Student: An aspartate on one of the target's helices sits hydrogen-bonded to the framework of a nanobody. The target is a LuxR C-terminal-related transcriptional regulator from Priestia.

Its sequence is: MDQTEKLLIGIENVLSIASELVDEVSRLKDVEEECRILKEKLFLKQFSKAEKEVFALALDGHSISEMQEILYKAKDTIKMQRRSILQKLNASSMSEAVQQFKNIS

The starting nanobody is: EVQLVESGGGLVQAGGSLRLSCVASGITIDDDLLAWYRQPPGNERDWVATIFGDNAAYADSVKGRFTVSRDNAKNTLYLQMNSLEPEDTATYYCWDATDGIWGQGTLVTVSS

In silico complex, binder last:
Amino acid sequence: MDQTEKLLIGIENVLSIASELVDEVSRLKDVEEECRILKEKLFLKQFSKAEKEVFALALDGHSISEMQEILYKAKDTIKMQRRSILQKLNASSMSEAVQQFKNIS
Amino acid sequence: EVQLVESGGGLVQAGGSLRLSCVASGITIDDDLLAWYRQPPGNERDWVATIFGDNAAYADSVKGRFTVSRDNAKNTLYLQMNSLEPEDTATYYCWDATDGIWGQGTLVTVSS
Repeated sequence: MDQTEKLLIGIENVLSIASELVDEVSRLKDVEEECRILKEKLFLKQFSKAEKEVFALALDGHSISEMQEILYKAKDTIKMQRRSILQKLNASSMSEAVQQFKNIS
Repeated sequence: EVQLVESGGGLVQAGGSLRLSCVASGITIDDDLLAWYRQPPGNERDWVATIFGDNAAYADSVKGRFTVSRDNAKNTLYLQMNSLEPEDTATYYCWDATDGIWGQGTLVTVSS
């Protein structure tokens, strides 16, 4: 086997290994995405449906006034739901609560 | 199985229009808070529009150009996108916030 043939075999081996590494990186990215999705689901599952709606509007940046208008709810009802969300998250503000969700990714 | 499936994405020239659909199965969306988000390539997911009952709200960047609507009989959420700009290029996701479910996304590419 001459030196040119040995070099070509070596190049083929490197390309094969590179292909396997690319496949493994792709697989790890899929696992990471699935993990993030599951973490988001678990985070939201601790909230009632009404609390999820208030949280979603907080995530969008809506004020309490806007939440009242959108959800057709009294201000005190929204405040109670916000308090319940904060208590479940052991958070001191809605801004902190939103940040906890954003940090999942 | 509970799913949200987006469709209607594609390649469009600047100034053009697209209508995105999000079909729900396994749940009903009648009384749910629904939203569209988008993720530009290499960037974070951004809020686009929200609908609850007859109330809709829009991000400033799309206000006047995009319209969110729903057809409860078809269990479908829509996003009508007009006057598209290259900056609107993103993967668009629908979200049923009330049930905590995301769609898989549909790619919109706006060429200049």

Tutor: That is the target's D60, met by the binder's Y37, W47 and T50. Numbering runs sequentially along each chain, not by an antibody scheme. Every structure and binding change here is computed, not measured in a lab. Each trial edits the template, meaning the best binder so far.

Student: The binder's A57, in CDR2, grazes the target's H62 and I70. How does A to L at position 57 affect affinity?

Tutor: Predicted affinity decreases. The variant finds no reliable placement, so contacts cannot explain why.

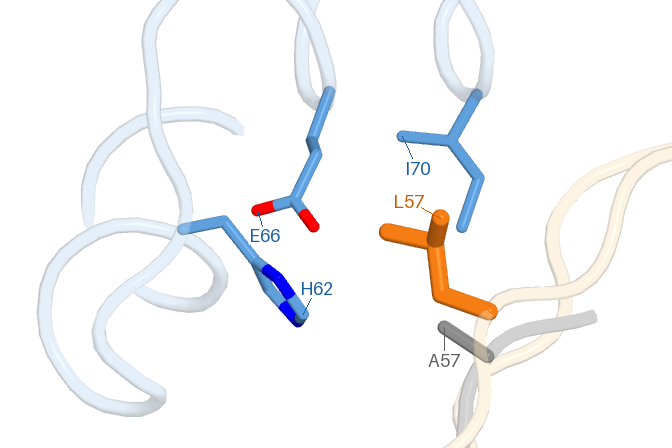
A to L at position 57 near the target's H62, E66 and I70, with the old side chain gray, the new one orange and target residues blue. Throughout, dashed lines are the polar contacts of just the one model drawn; some don't hold up in repeat predictions, and the text doesn't count them.

Student: In CDR3, D99 forms a salt bridge with the target's K49. Does D to N at position 99 give a better binder?

Tutor: Yes, it is predicted to be better, and becomes the template. N99 only brushes the target's K49 and K52. The binder's R45 switches its salt bridge from E40 to E33, while T50 loses its bond to D60 and W95 its packing on L59. Shedding the charge may let the binder settle differently, but the contacts offer no clear explanation.

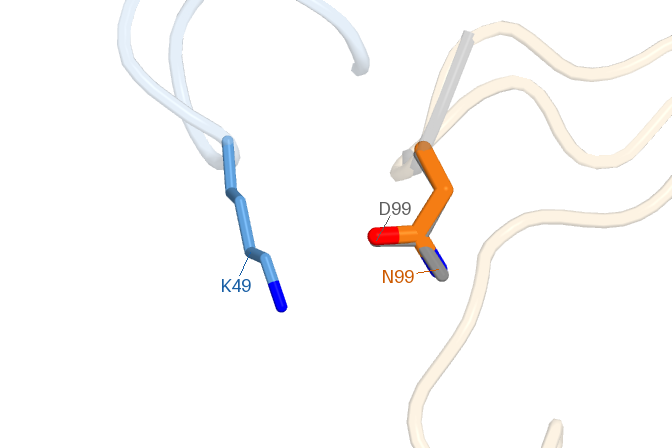
D to N at position 99, beside the target's K49.

Student: F52, in CDR2, rests against the target's I70, L71 and Y72. Is F to W at position 52 neutral?

Tutor: No, it is predicted to be highly detrimental, with no dependable binding arrangement. The larger double ring may not fit there.

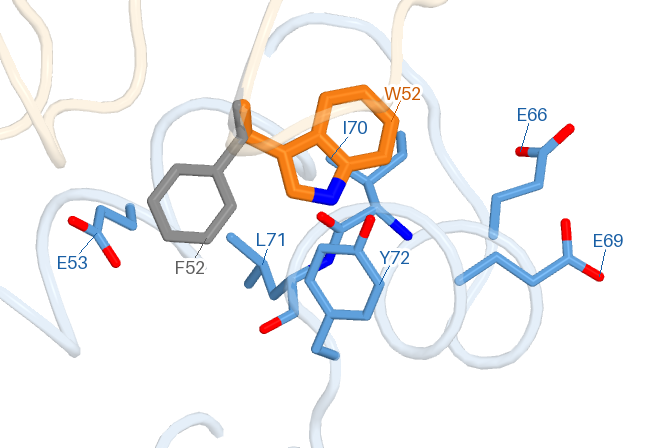
F to W at position 52, overlaid on the earlier pose with the target's I70, L71 and Y72.

Student: G100, in CDR3, lightly touches the target's L44. Does G to S at position 100 make a stronger binder?

Tutor: Yes, stronger in the prediction, so the template now carries N99 and S100. Serine skims the target's K41, L44 and K52. A small polar group plausibly suits those lysines, and replacing glycine may steady the loop.

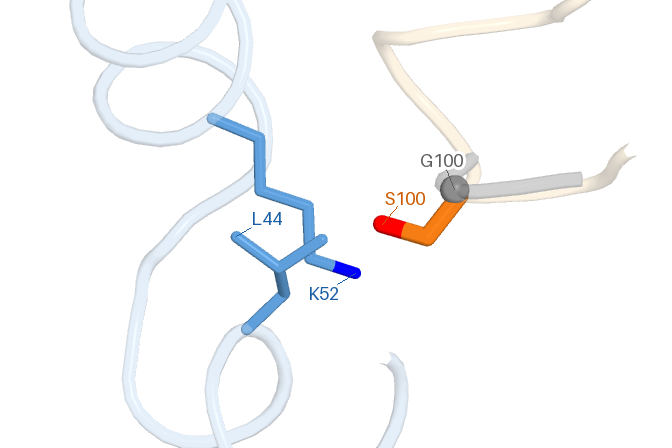
G to S at position 100, with the target's L44 and K52.

Student: A97, also in CDR3, just reaches the target's K52 and A56. What does A to V at position 97 do?

Tutor: Predicted affinity falls, although valine presses against both residues and the binder's S100 gains a hydrogen bond to K52. A branched side chain may crowd the loop against the target's helix.

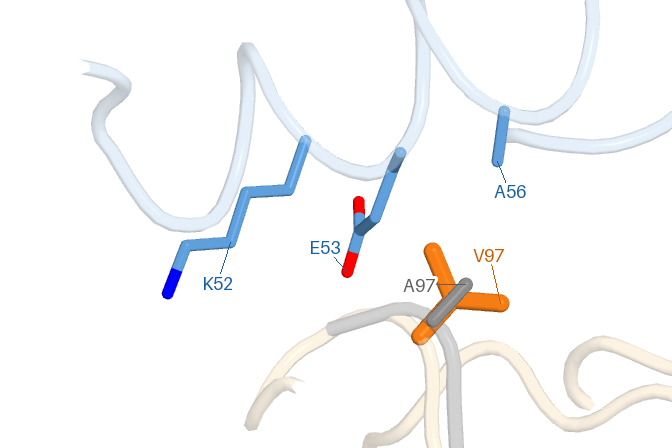
A to V at position 97, with the target's K52, E53 and A56.

Student: D32, in CDR1, has no lasting contact with the target. Does D to S at position 32 improve on the template?

Tutor: No, they are predicted to be on par, and the template stays. Serine makes no steady contact either, which probably explains the tolerance. The S100 bond to K52 appears without evident benefit.

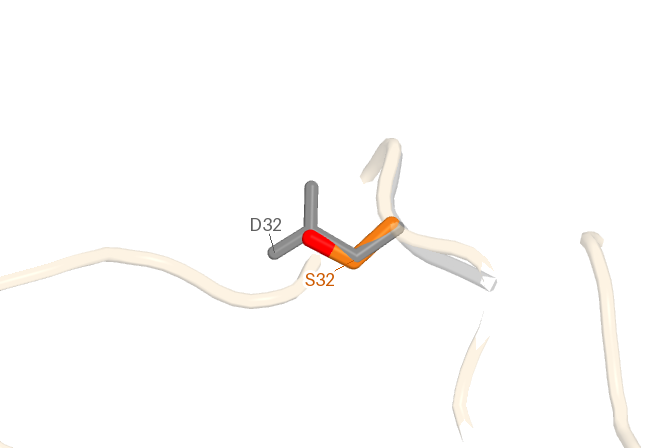
D to S at position 32, with no target residue close enough to draw.

Student: A57 still grazes the target's H62 and I70. On the current template, is A to L at position 57 neutral?

Tutor: Yes, neutral by prediction, so it is not kept. Leucine lies against both residues, and the binder's T50 now contacts I70. This edit fared worse on the starting design, so its effect seems to depend on the surrounding sequence.

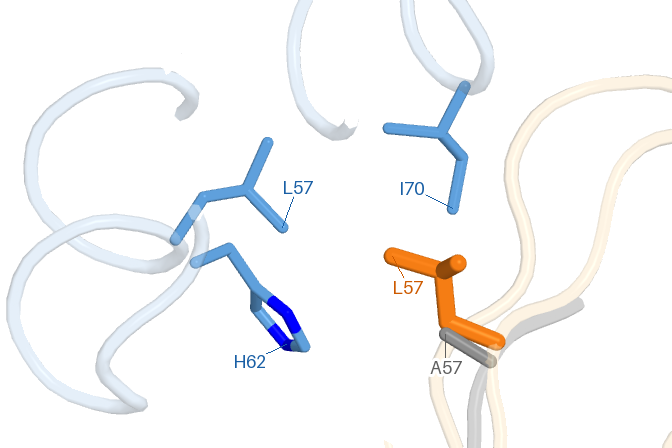
A to L at position 57, with the target's L57, H62 and I70.

Student: Replacing that same lightly touching alanine, does A to N at position 57 bind more strongly?

Tutor: No, it is predicted to be weaker. Asparagine also sits against H62 and I70, while S100 contacts and hydrogen-bonds to K52. Extra bulk has brought no gain here, and a polar amide beside isoleucine may cost hydration without repayment.

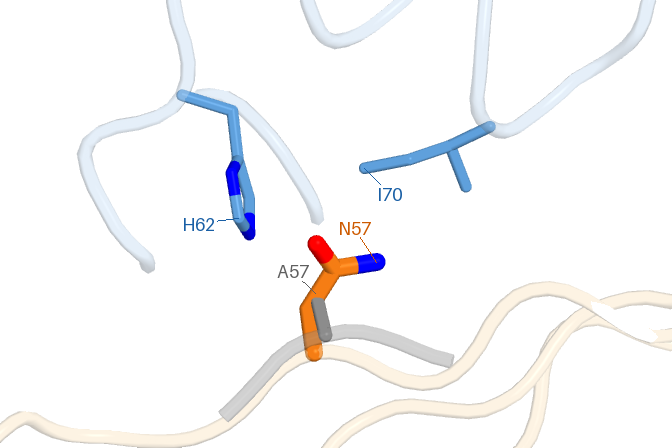
A to N at position 57, with the target's H62 and I70.

Student: The binder's L33, in CDR1, nestles against the target's E53 and L57. What is the effect of L to F at position 33?

Tutor: Predicted affinity drops sharply, and the complex has no trustworthy arrangement. Phenylalanine is still hydrophobic, so its broad, rigid ring may be the problem.

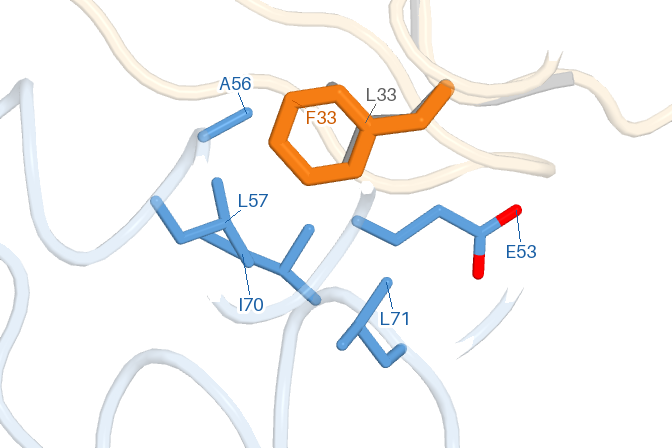
L to F at position 33, overlaid on the earlier pose with the target's E53, A56 and L57.

Student: F52 still lies against the target's I70, L71 and Y72. With S100 present, does F to W at position 52 give a better binder?

Tutor: No, a far poorer one is predicted, again without a reliable placement. Seeing this on both templates supports a local misfit.

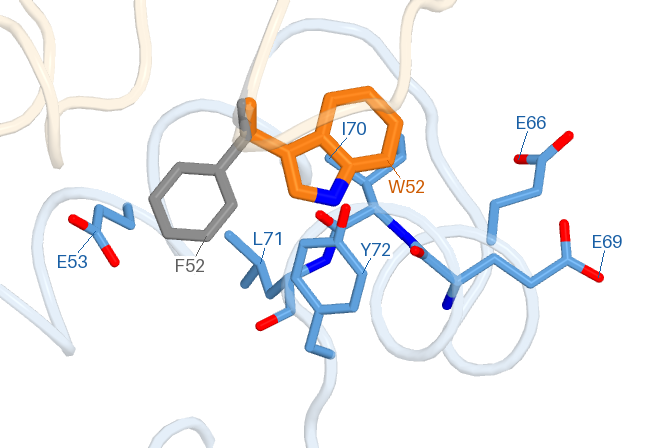
F to W at position 52, overlaid on the earlier pose with the target's I70, L71 and Y72.

Student: N55, in CDR2, hydrogen-bonds to the target's Y72 and the backbone of E69 and I70, and rests on I70 and Y72. Is N to Y at position 55 neutral?

Tutor: No, it is very detrimental in the prediction. Tyrosine keeps only the packing on I70. The short amide probably matches the exposed backbone at this helix end as a long ring cannot. New bonds from T50 to D60 and S100 to K52 do not compensate.

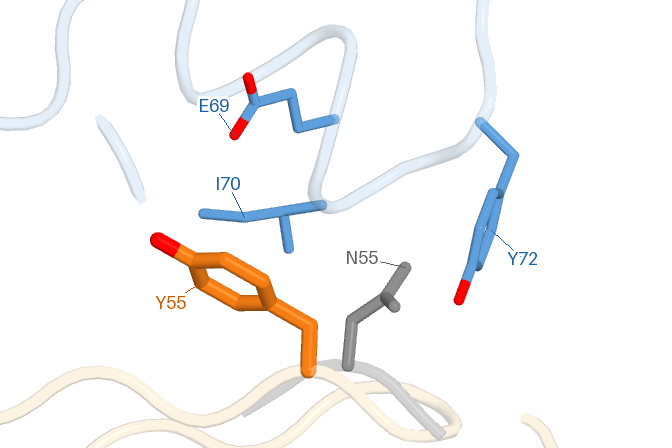
N to Y at position 55, with the target's E69, I70 and Y72.

Student: Back to L33, lying against the target's E53 and L57. Does L to R at position 33 strengthen binding?

Tutor: No, predicted binding is much weaker, and the binder's position becomes uncertain. Arginine could in principle pair with E53, but a long, charged side chain likely suits the hydrophobic surface at L57 poorly.

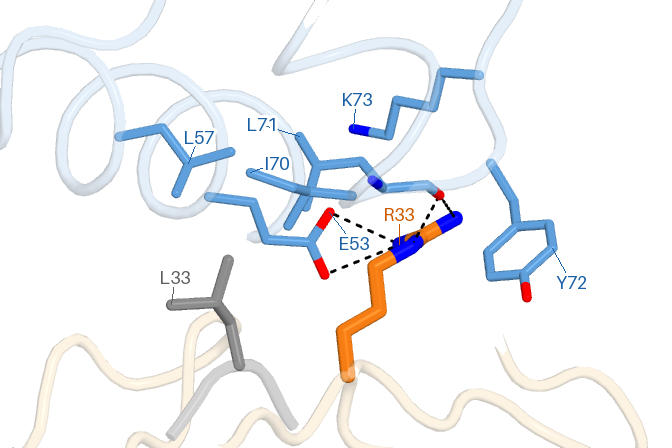
L to R at position 33, with the target's E53, L57, I70 and L71.

Student: Taking that leucine's place by E53 and L57, how does L to N at position 33 affect affinity?

Tutor: Expected affinity decreases greatly, with no convincing complex. Asparagine is roughly leucine's shape but polar, suggesting that hydrophobicity matters as well as fit.

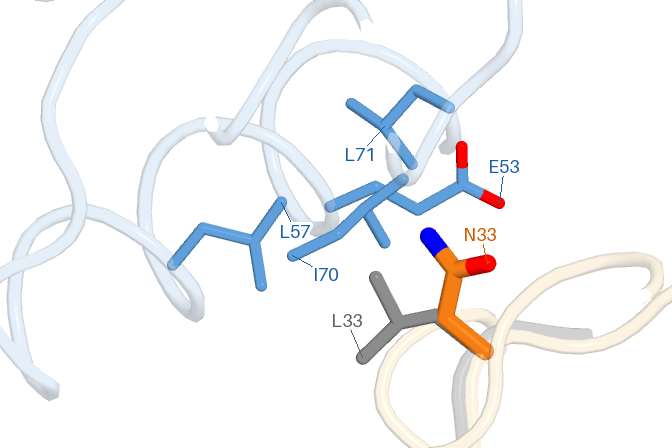
L to N at position 33, overlaid on the earlier pose with the target's E53 and L57.

Student: A97 still brushes the target's K52 and A56. Does A to I at position 97 beat the template?

Tutor: No, it is predicted to be poorer. Isoleucine leans on A56, R45 regains its salt bridge to E40, and S100 bonds to K52. As with valine, branched bulk seems unwelcome despite added contact.

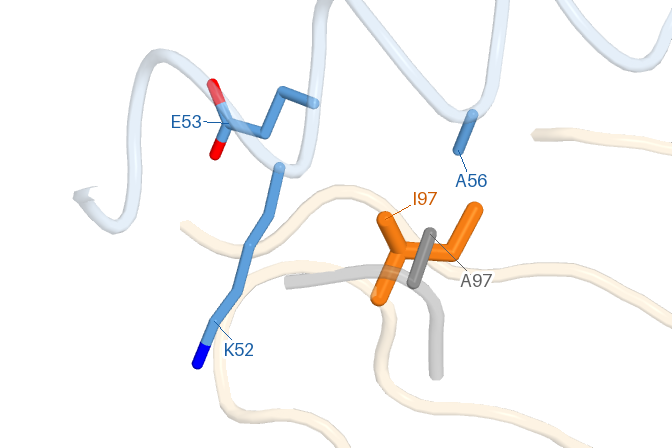
A to I at position 97, with the target's K52, E53 and A56.

Student: D31, in CDR1, makes glancing contact with the target's E53. Is D to N at position 31 neutral?

Tutor: Yes, neutral as modelled, and the template stands. Asparagine touches E53 just as faintly. The residues are probably too loosely associated for removing a like charge to matter.

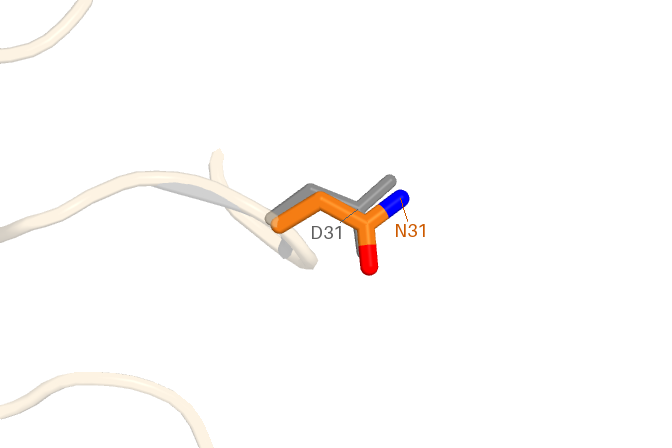
D to N at position 31, with no target residue close enough to draw.

Student: L33 remains against the target's E53 and L57. Does L to P at position 33 make a stronger binder?

Tutor: No, a far weaker one is predicted, with no credible placement. Proline lacks leucine's reach and may also distort the backbone.

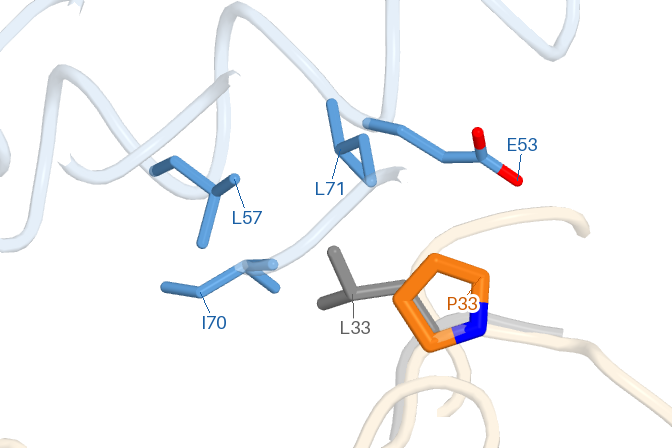
L to P at position 33, overlaid on the earlier pose with the target's E53 and L57.

Student: And F52, against the target's I70, L71 and Y72: what does F to V at position 52 do?

Tutor: Predicted affinity falls steeply. Valine keeps I70 and L71 but loses Y72, and T50 regains its bond to D60. With tryptophan apparently too large and valine too short, phenylalanine seems the closest fit.

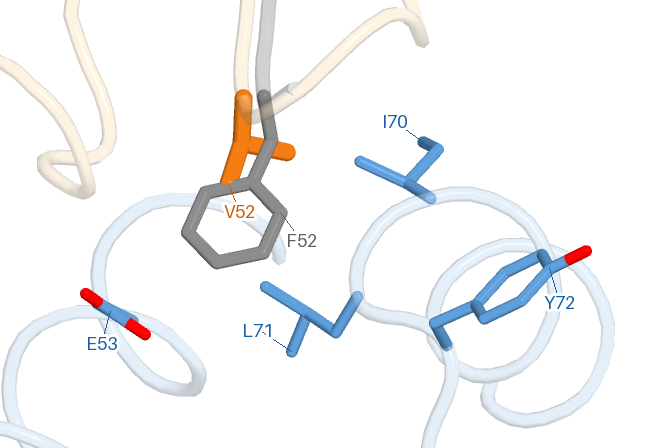
F to V at position 52, with the target's I70, L71 and Y72.

Student: Which design is best overall?

Tutor: The one carrying D to N at position 99 and G to S at position 100. It is predicted to bind far better than the start, with moderate confidence in the interface. In this final model, N99 hydrogen-bonds to the target's K49.

Its sequence is: EVQLVESGGGLVQAGGSLRLSCVASGITIDDDLLAWYRQPPGNERDWVATIFGDNAAYADSVKGRFTVSRDNAKNTLYLQMNSLEPEDTATYYCWDATNSIWGQGTLVTVSS

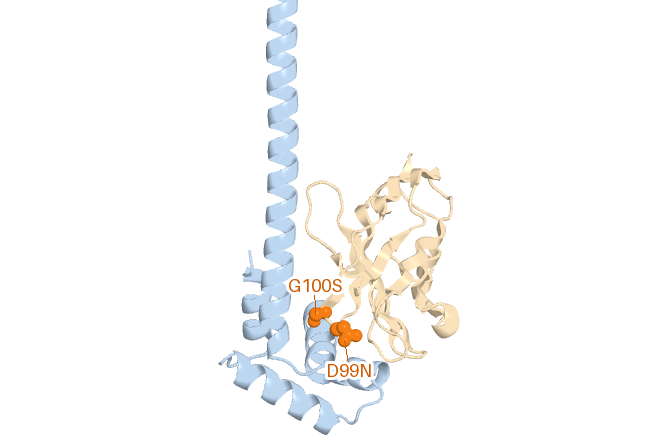
The final complex, target pale blue and binder pale orange, with side chains that differ from the start as orange spheres.

Student: So what does this target want from a binder?

Tutor: The predictions favor leucine at binder position 33 against the target's E53 and L57, phenylalanine at 52 against I70, L71 and Y72, and asparagine at 55 bonding to Y72 and the nearby backbone. Every replacement tried at these positions is predicted to cost heavily. Near the target's lysines, uncharged polar residues are favored: asparagine at 99 and serine at 100.

Other modelled contacts go untested by edits: the binder's Y37 and W47 at D60, R45 at E33, W95 at A56, and T98 at K49 and E53. Positions 31 and 32 tolerate the polar swaps tried. The predictions favor keeping alanine at 57 and 97, avoiding asparagine at the former and branched bulk at the latter, where closer packing does not mean better computed binding.